Mutants of a nanobody designed against a Sulfurimonas HPt domain-containing protein

The target is an HPt domain-containing protein from Sulfurimonas.

Target sequence: MLNKVEIDDTISKEDNIASILELAKSVCDNVFRDKETSFRIPYIYDYSIPANELGLDKKLIIQLIEDYISQIFKTYNMFHDSLENISKTIGSEKELKKLELKNLAHKNLGVARNLRIEDAQVLLTDLMNKHDDLEHLKRCIEALMACAFKLNPSYAYDVLKLKKVKDSL

Starting nanobody, numbered sequentially along the chain: QVQLVESGGGLVQSGDSLRLSCTASGRISGFIMIGWYRQAPGKRRELVADIFLDGEKYYADSVKGRFTISRDNTKDTVYLQMNSLKPEDTAVYYCNAMGLNGSTEYWGKGTQVTVSS

In silico complex, binder last:
Amino acid sequence: MLNKVEIDDTISKEDNIASILELAKSVCDNVFRDKETSFRIPYIYDYSIPANELGLDKKLIIQLIEDYISQIFKTYNMFHDSLENISKTIGSEKELKKLELKNLAHKNLGVARNLRIEDAQVLLTDLMNKHDDLEHLKRCIEALMACAFKLNPSYAYDVLKLKKVKDSL
Amino acid sequence: QVQLVESGGGLVQSGDSLRLSCTASGRISGFIMIGWYRQAPGKRRELVADIFLDGEKYYADSVKGRFTISRDNTKDTVYLQMNSLKPEDTAVYYCNAMGLNGSTEYWGKGTQVTVSS
Repeated sequence: MLNKVEIDDTISKEDNIASILELAKSVCDNVFRDKETSFRIPYIYDYSIPANELGLDKKLIIQLIEDYISQIFKTYNMFHDSLENISKTIGSEKELKKLELKNLAHKNLGVARNLRIEDAQVLLTDLMNKHDDLEHLKRCIEALMACAFKLNPSYAYDVLKLKKVKDSL
Repeated sequence: QVQLVESGGGLVQSGDSLRLSCTASGRISGFIMIGWYRQAPGKRRELVADIFLDGEKYYADSVKGRFTISRDNTKDTVYLQMNSLKPEDTAVYYCNAMGLNGSTEYWGKGTQVTVSS
């Protein structure tokens, strides 16, 4: 969903961010509407929680969140390709493809847990475990990008714009 | 520059135990996760066990109940206790760590574990 958003060069950066942010909120709210979670819906990330629990200043937490956003947007194609490989594969090799998705999701889950990003943890846990429901996992990948955008919309917009330029080359 | 050094591999018989150690040249509290992968000849490298910064642990289904991961922050060392070893556990075992940025990975050179029947 966010990966397909057209950036409108005729309006301001701020107006583009606002439009994409509203889409991101809708994507996240729809995925979590019926899920049992430990967090309130809509989820609002609190930078002070990991700062206090990790003993790091907020400036470093902000930088780590920026790195996380960049990693999620970079990894989107890898998740998407992994799901395609599972759907195309038959027989015993399908389990090897599921293992590849599990390993990719596990690495990203470690980052999300470290930074206390609770909505991303739920999505990544599903990506690790619910390999028989590929339509649900497709929704999880879209929500993962949307949740990442919400963490820092200005930074996420710059990452998304760069990614779209790189993908068009 | 972080270096990871594995030790404790060897040749054992089915049913035996081994303990692997991974010692980091820096503080292991600087990793968001650290753990073990293994690769048998002709196979893909697979995650065996990880320990997250918050102490949460992960185990592959094939080793759950037999392997235990632990860490000692004072020695900057992570351990993999491997009990009830099987021939299918034969592999090179690699220590792996993920940096705080979530994208920088560090790998050890590996230690061979061979389990004979």

All structures are predicted, and changes in binding are judged by a computed score rather than by experiment.

The first mutant combines p.Phe52Ile and p.Tyr58Glu in the binder's CDR2. Phe52 lies against target His106, Gly110 and Arg113, and Tyr58 against target Lys102, His106 and Met128. The mutant is inferior to the starting design by the score. It has no reliable pose, possibly because two aromatic surfaces are removed at once.

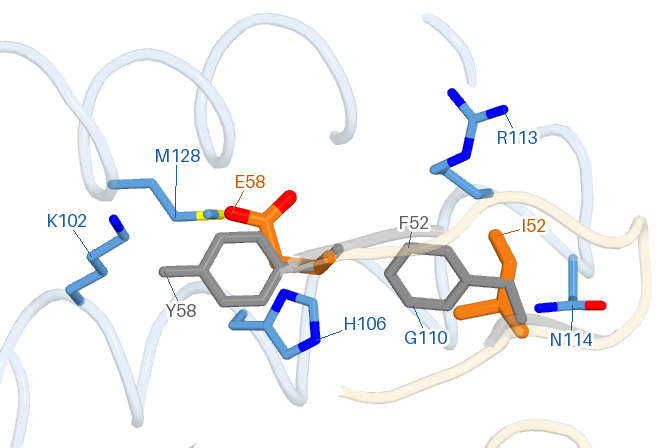
Mutations p.Phe52Ile and p.Tyr58Glu, with old side chains gray, new ones orange and target residues, including His106, Arg113 and Met128, blue. These views use one predicted model apiece and draw its polar contacts as dashes; the text follows the consensus of the predictions, so the two can differ.

Again on the starting design, p.Asp54Glu lengthens a CDR2 residue that forms a salt bridge with target Arg113. By the score, the result is inferior. The binder cannot be placed with confidence, which suggests that keeping the charge is not enough and that reach also matters.

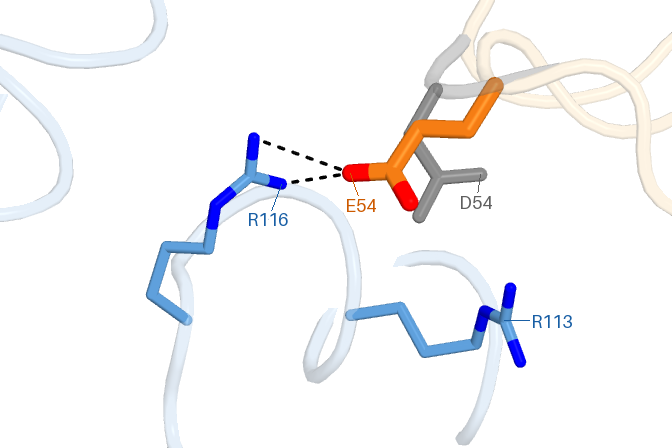
Mutation p.Asp54Glu beside target Arg113 and Arg116.

In CDR3, p.Glu105Ser replaces the acid that pairs with target Lys107. This mutant scores as inferior. Its binding mode is uncertain, but a short, neutral serine would be unable to keep that salt bridge.

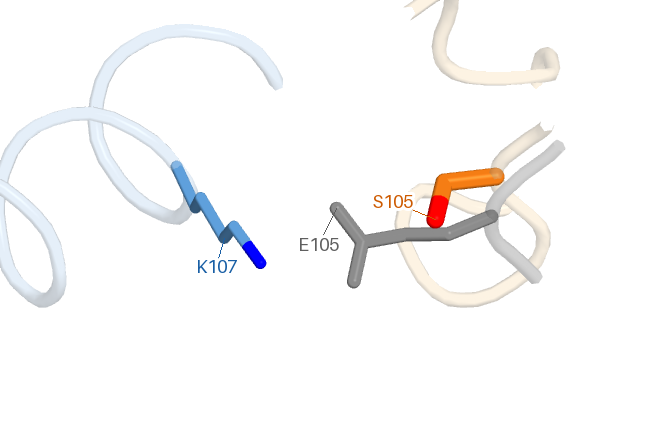
Mutation p.Glu105Ser beside target Lys107.

Next, p.Tyr58Asn removes the ring that rests on target Lys102, His106 and Met128, while p.Asn101Leu changes a CDR3 residue that grazes target Leu64. The pair is inferior by the score. No dependable pose emerges, and although lost ring packing is a plausible cause, either mutation could be responsible.

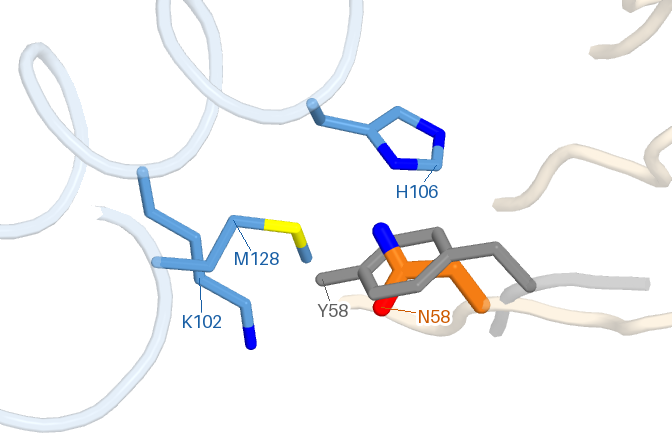
Mutation p.Tyr58Asn with target Lys102, His106 and Met128.

Mutations p.Gly30Ser and p.Leu53Arg come together. Gly30 in CDR1 has no consistent target contact, and Leu53 in CDR2 only brushes target Leu54 and Asn114. The mutant is superior by the score and replaces the starting design as the current lead, on which further mutants are built. Arg53 forms a hydrogen bond to target Asn114, while Ser30 still lacks a steady partner. The new bond may explain the gain, although neither mutation is tested alone.

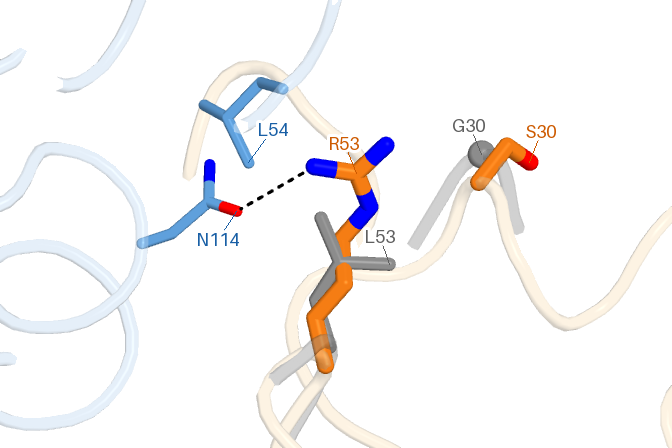
Mutations p.Leu53Arg and p.Gly30Ser with target Leu54 and Asn114.

With p.Tyr58Asp, a small acid replaces the CDR2 ring, which in the current lead covers target His106 and Met128. The score marks the mutant as inferior. Asp58 scarcely reaches either residue, so this patch probably needs a larger side chain.

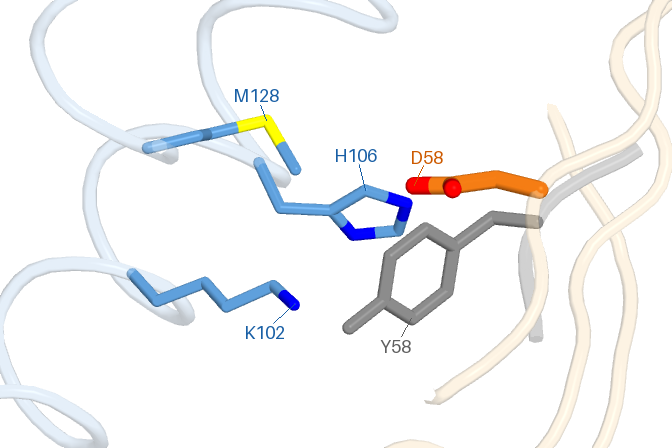
Mutation p.Tyr58Asp with target Lys102, His106 and Met128.

The CDR3 mutation p.Asn101Ile makes a residue at the edge of target Leu64 hydrophobic. It proves inferior by the score. Ile101 only skims target Leu60 and Leu64. In the binder framework, Arg44 gains packing against target Glu100, and Arg45 a backbone hydrogen bond to target Asn103. These contacts do not explain the decline.

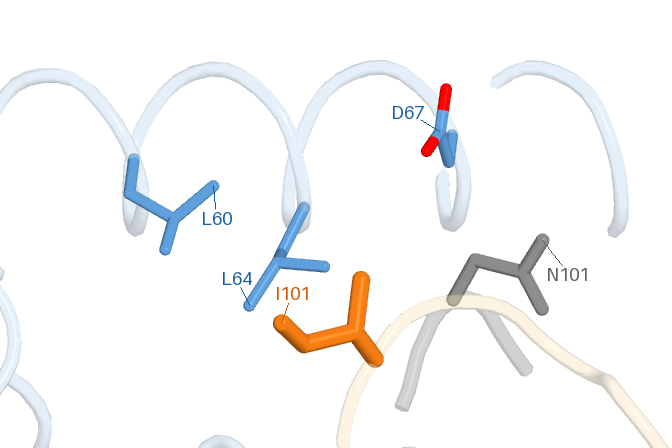
Mutation p.Asn101Ile near target Leu60, Leu64 and Asp67.

In CDR1, p.Met33Leu exchanges a flexible side chain lying against target Lys107 for a branched one. Superior by the score, this mutant becomes the current lead. Leu33 sits against target His106 and Gly110 instead. Glycine leaves an open spot on a helix surface, and leucine may have a suitable shape to cover it.

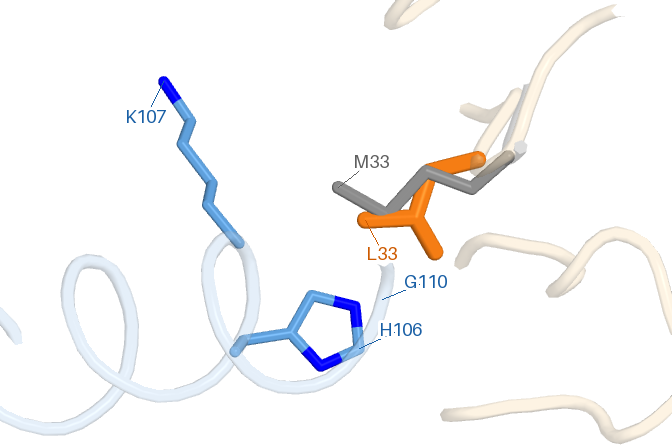
Mutation p.Met33Leu with target His106, Lys107 and Gly110.

The CDR3 pair p.Leu100Gly and p.Asn101His alters two light contacts, those of Leu100 with target Leu64 and Asn114 and of Asn101 with target Leu64 and Asp67. This mutant is far inferior by the score. Its pose is unresolved. Glycine may loosen the loop, or histidine may fit poorly, and the two effects cannot be separated.

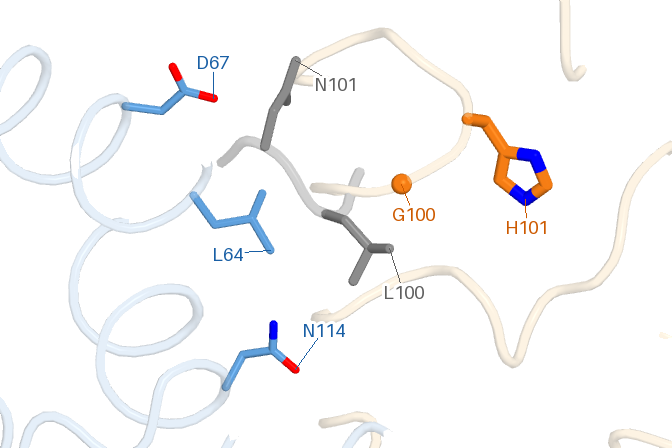
Mutations p.Leu100Gly and p.Asn101His, laid onto the earlier design's pose, near target Leu64, Asp67 and Asn114.

Mutation p.Asp54Trp puts a large aromatic group in place of the CDR2 acid paired with target Arg113. By the score it is markedly inferior. The prediction settles on no trustworthy complex, consistent with lost charge pairing, excess bulk or both.

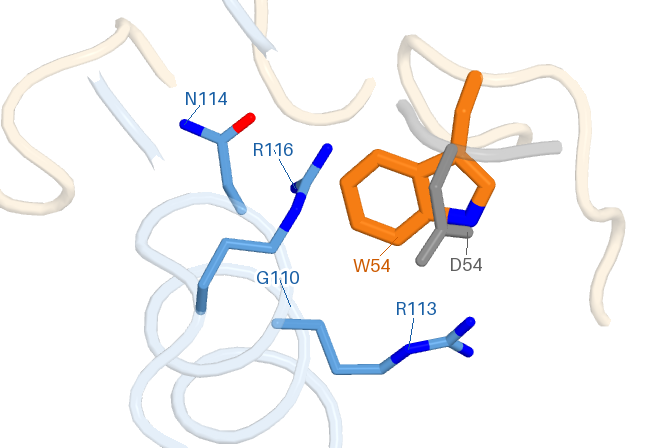
Mutation p.Asp54Trp with target Gly110, Arg113, Asn114 and Arg116.

Nearby, p.Phe52Asp removes a ring that contacts target His106, Leu109, Gly110 and Arg113. The mutant is superior by the score and is carried forward. Asp52 forms a salt bridge with target Arg113, while binder Ile32 loses its packing against target Gly110 and binder Leu33 its packing against target His106. Pairing with the arginine appears to be worth more than the hydrophobic contact given up.

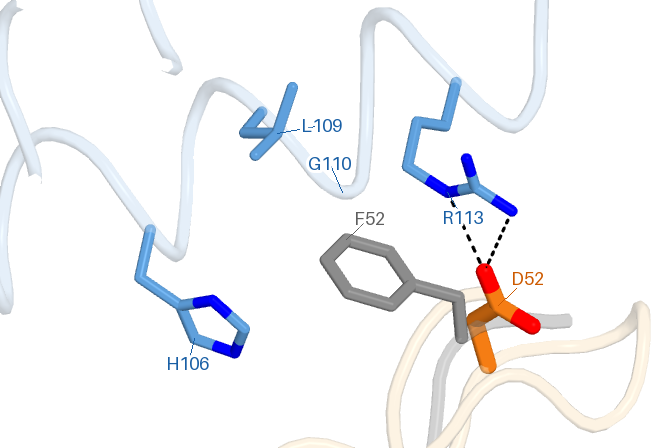
Mutation p.Phe52Asp with target His106, Leu109, Gly110 and Arg113.

In CDR3, p.Met98Leu and p.Ser103Ile are introduced together. Met98 leans on target Lys107, and Ser103 just reaches target Gln71. The score rates the pair as superior, making this the current lead. Leu98 keeps the lysine contact, Ile103 packs against target Asp67, and binder Ile32 regains target Gly110. Added packing is a likely reason, but the share of each mutation is unknown.

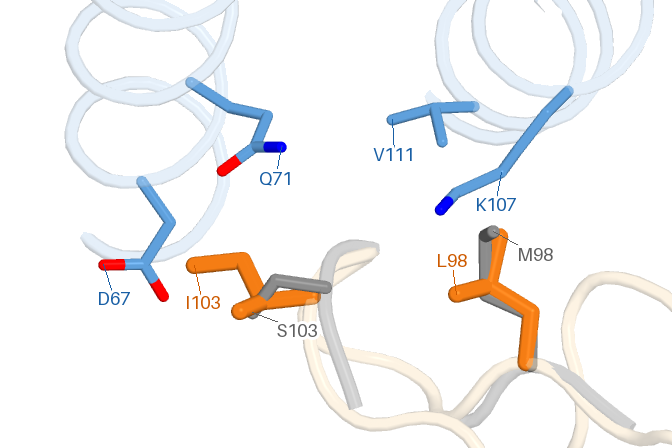
Mutations p.Met98Leu and p.Ser103Ile with target Asp67, Gln71, Lys107 and Val111.

Mutation p.Leu100Ile moves the branch point of a CDR3 side chain that now rests on target Leu64. The mutant is comparable by the score and is not adopted. Ile100 makes only glancing contact with target Leu56 and Leu64, so close packing at this position seems dispensable.

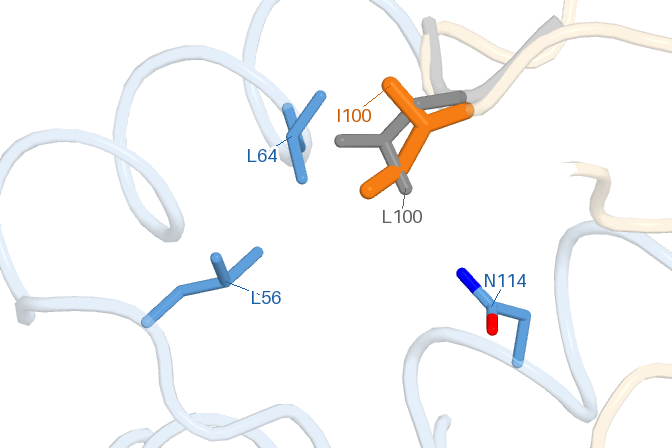
Mutation p.Leu100Ile near target Leu56, Leu64 and Asn114.

The same exchange in CDR1, p.Leu33Ile, affects the residue covering target Gly110. Here the result is inferior by the score. Ile33 keeps that contact, but its binder neighbour Ile32 loses its own contact with the glycine. Branching next to the backbone may disturb how the two residues sit on the helix.

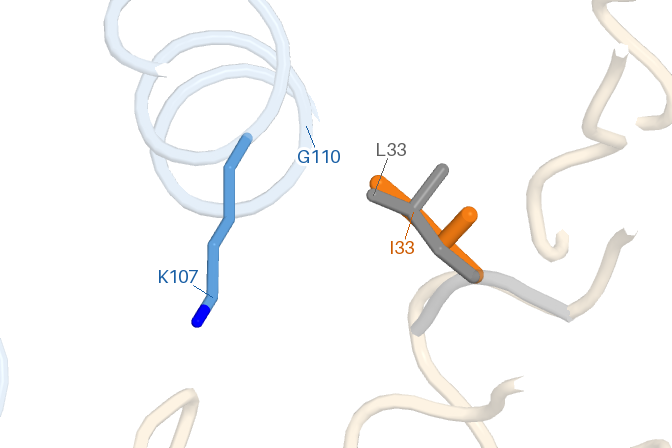
Mutation p.Leu33Ile with target Lys107 and Gly110.

Another mutant joins p.Tyr58Phe in CDR2 with p.Gly102Leu in CDR3. Tyr58 contacts target Lys102, His106 and Met128, and binder Gly102 lightly touches target Val111. The combination is greatly inferior by the score. Phe58 retains the ring's partners and Leu102 presses against target Val111, but binder Leu100 and Ile103 lose their packing against target Leu64 and Asp67, respectively. This points to displacement of CDR3 by the added bulk, although a role for the missing hydroxyl cannot be excluded.

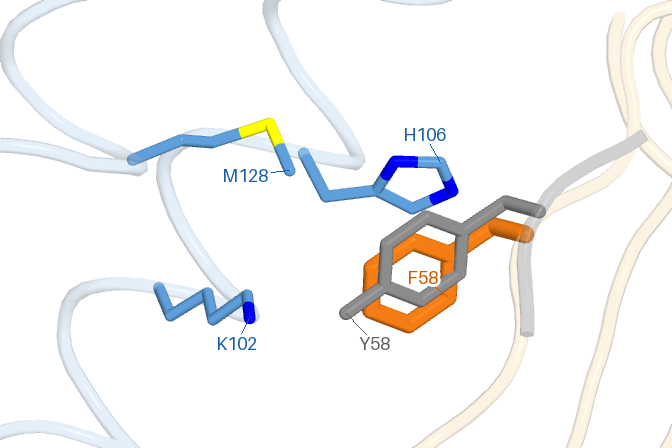
Mutation p.Tyr58Phe with target Lys102, His106 and Met128.

Mutation p.Ile103Val shortens the CDR3 side chain lying against target Asp67. The score is essentially unchanged, and the current lead keeps isoleucine. Val103 only grazes target Gln71, and binder Leu98 no longer packs against target Lys107. Neither lost contact therefore seems decisive.

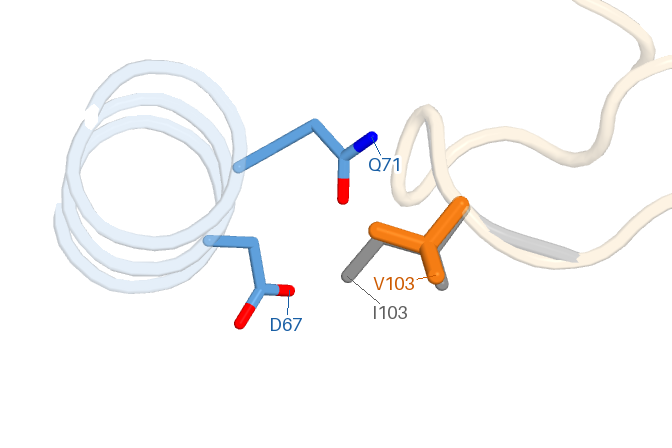
Mutation p.Ile103Val near target Asp67 and Gln71.

The pair p.Asp54Ile and p.Asn101Asp removes an acid from CDR2 and adds one to CDR3. Asp54 now forms its salt bridge with target Arg116, while Asn101 brushes target Leu64 and Asp67. By the score, the mutant is far inferior. Ile54 touches the arginine without pairing its charge, and Asp101 keeps the same faint contacts. Binder Ile103 gains packing against target Gln71, but binder Arg53 loses its hydrogen bond to target Asn114, and binder Tyr58 and Leu100 lose packing against target Lys102 and Leu64. Both the missing salt bridge and an acid placed near target Asp67 could contribute.

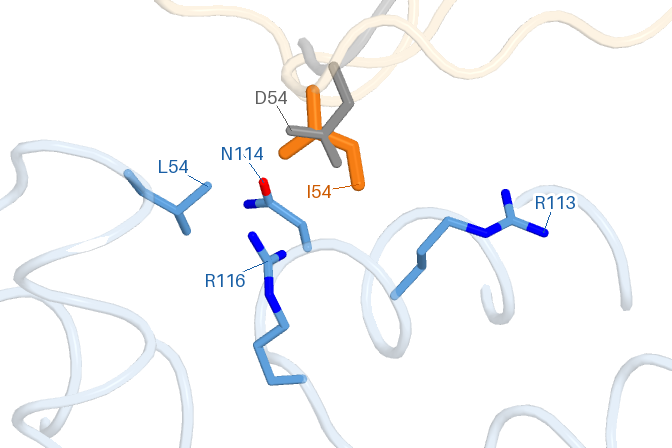
Mutation p.Asp54Ile with target Leu54, Arg113, Asn114 and Arg116.

In CDR1, p.Ile32Ser puts a small polar residue where isoleucine spans target Gly110, Val111 and Asn114. The mutant is inferior by a wide margin in the score. Ser32 keeps the valine contact and hydrogen-bonds to target Asn114, but no longer covers the glycine. Binder Arg53 loses its own bond to that asparagine and lies against target Leu54, and binder Asn101 gains packing against target Asp67. The new contacts apparently cannot replace the isoleucine's hydrophobic surface and the arginine's bond.

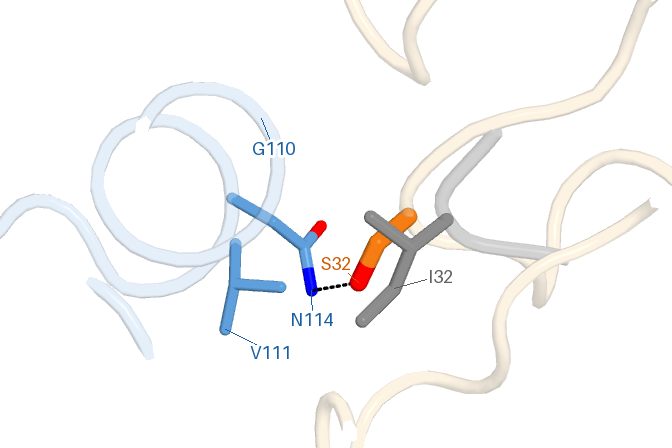
Mutation p.Ile32Ser with target Gly110, Val111 and Asn114.

The best design carries p.Gly30Ser, p.Met33Leu, p.Phe52Asp, p.Leu53Arg, p.Met98Leu and p.Ser103Ile. It is far superior to the starting design by the score, and its interface is predicted with confidence.

Final sequence: QVQLVESGGGLVQSGDSLRLSCTASGRISSFILIGWYRQAPGKRRELVADIDRDGEKYYADSVKGRFTISRDNTKDTVYLQMNSLKPEDTAVYYCNALGLNGITEYWGKGTQVTVSS

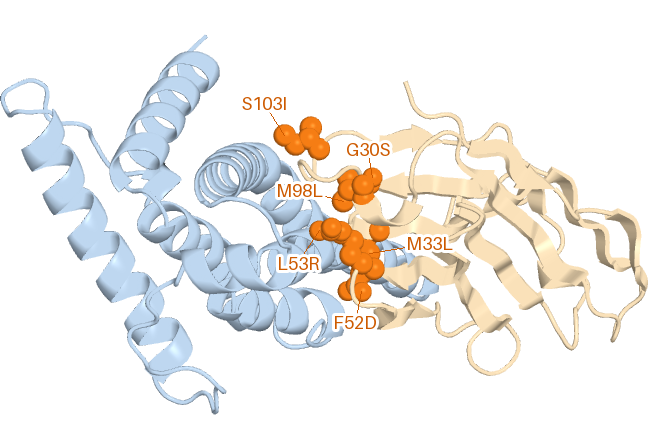
The final complex, with the target pale blue, the binder pale orange and side chains that differ from the start as orange spheres.

The predictions favor a binder that meets the target's basic residues with acids. Binder Asp52, Asp54, Glu105 and framework Asp61 pair with target Arg113, Arg116, Lys107 and Lys102, respectively. They also favor aliphatic cover around target Gly110 from binder Ile32 and Leu33, and a tyrosine at binder position 58 across target Lys102, His106 and Met128. Binder Arg53 supplies a hydrogen bond to target Asn114. In CDR3, Leu98, Leu100 and Ile103 add packing, with isoleucine tolerated at 100 and valine at 103. Binder Leu47 and Asp50 engage target His106, and binder Arg44 pairs with target Glu100, although these residues, like Asp61, are not varied.

The predictions disfavor lengthening binder Asp54 or making it bulky and neutral, replacing Ile32 or Glu105 with serine, placing isoleucine at 33, and trading Tyr58 for a small acid. Every mutant that alters binder Asn101 is inferior, for reasons that remain unclear. Glycine at binder position 100 and leucine at 102 also appear best avoided, though that evidence comes only from double mutants.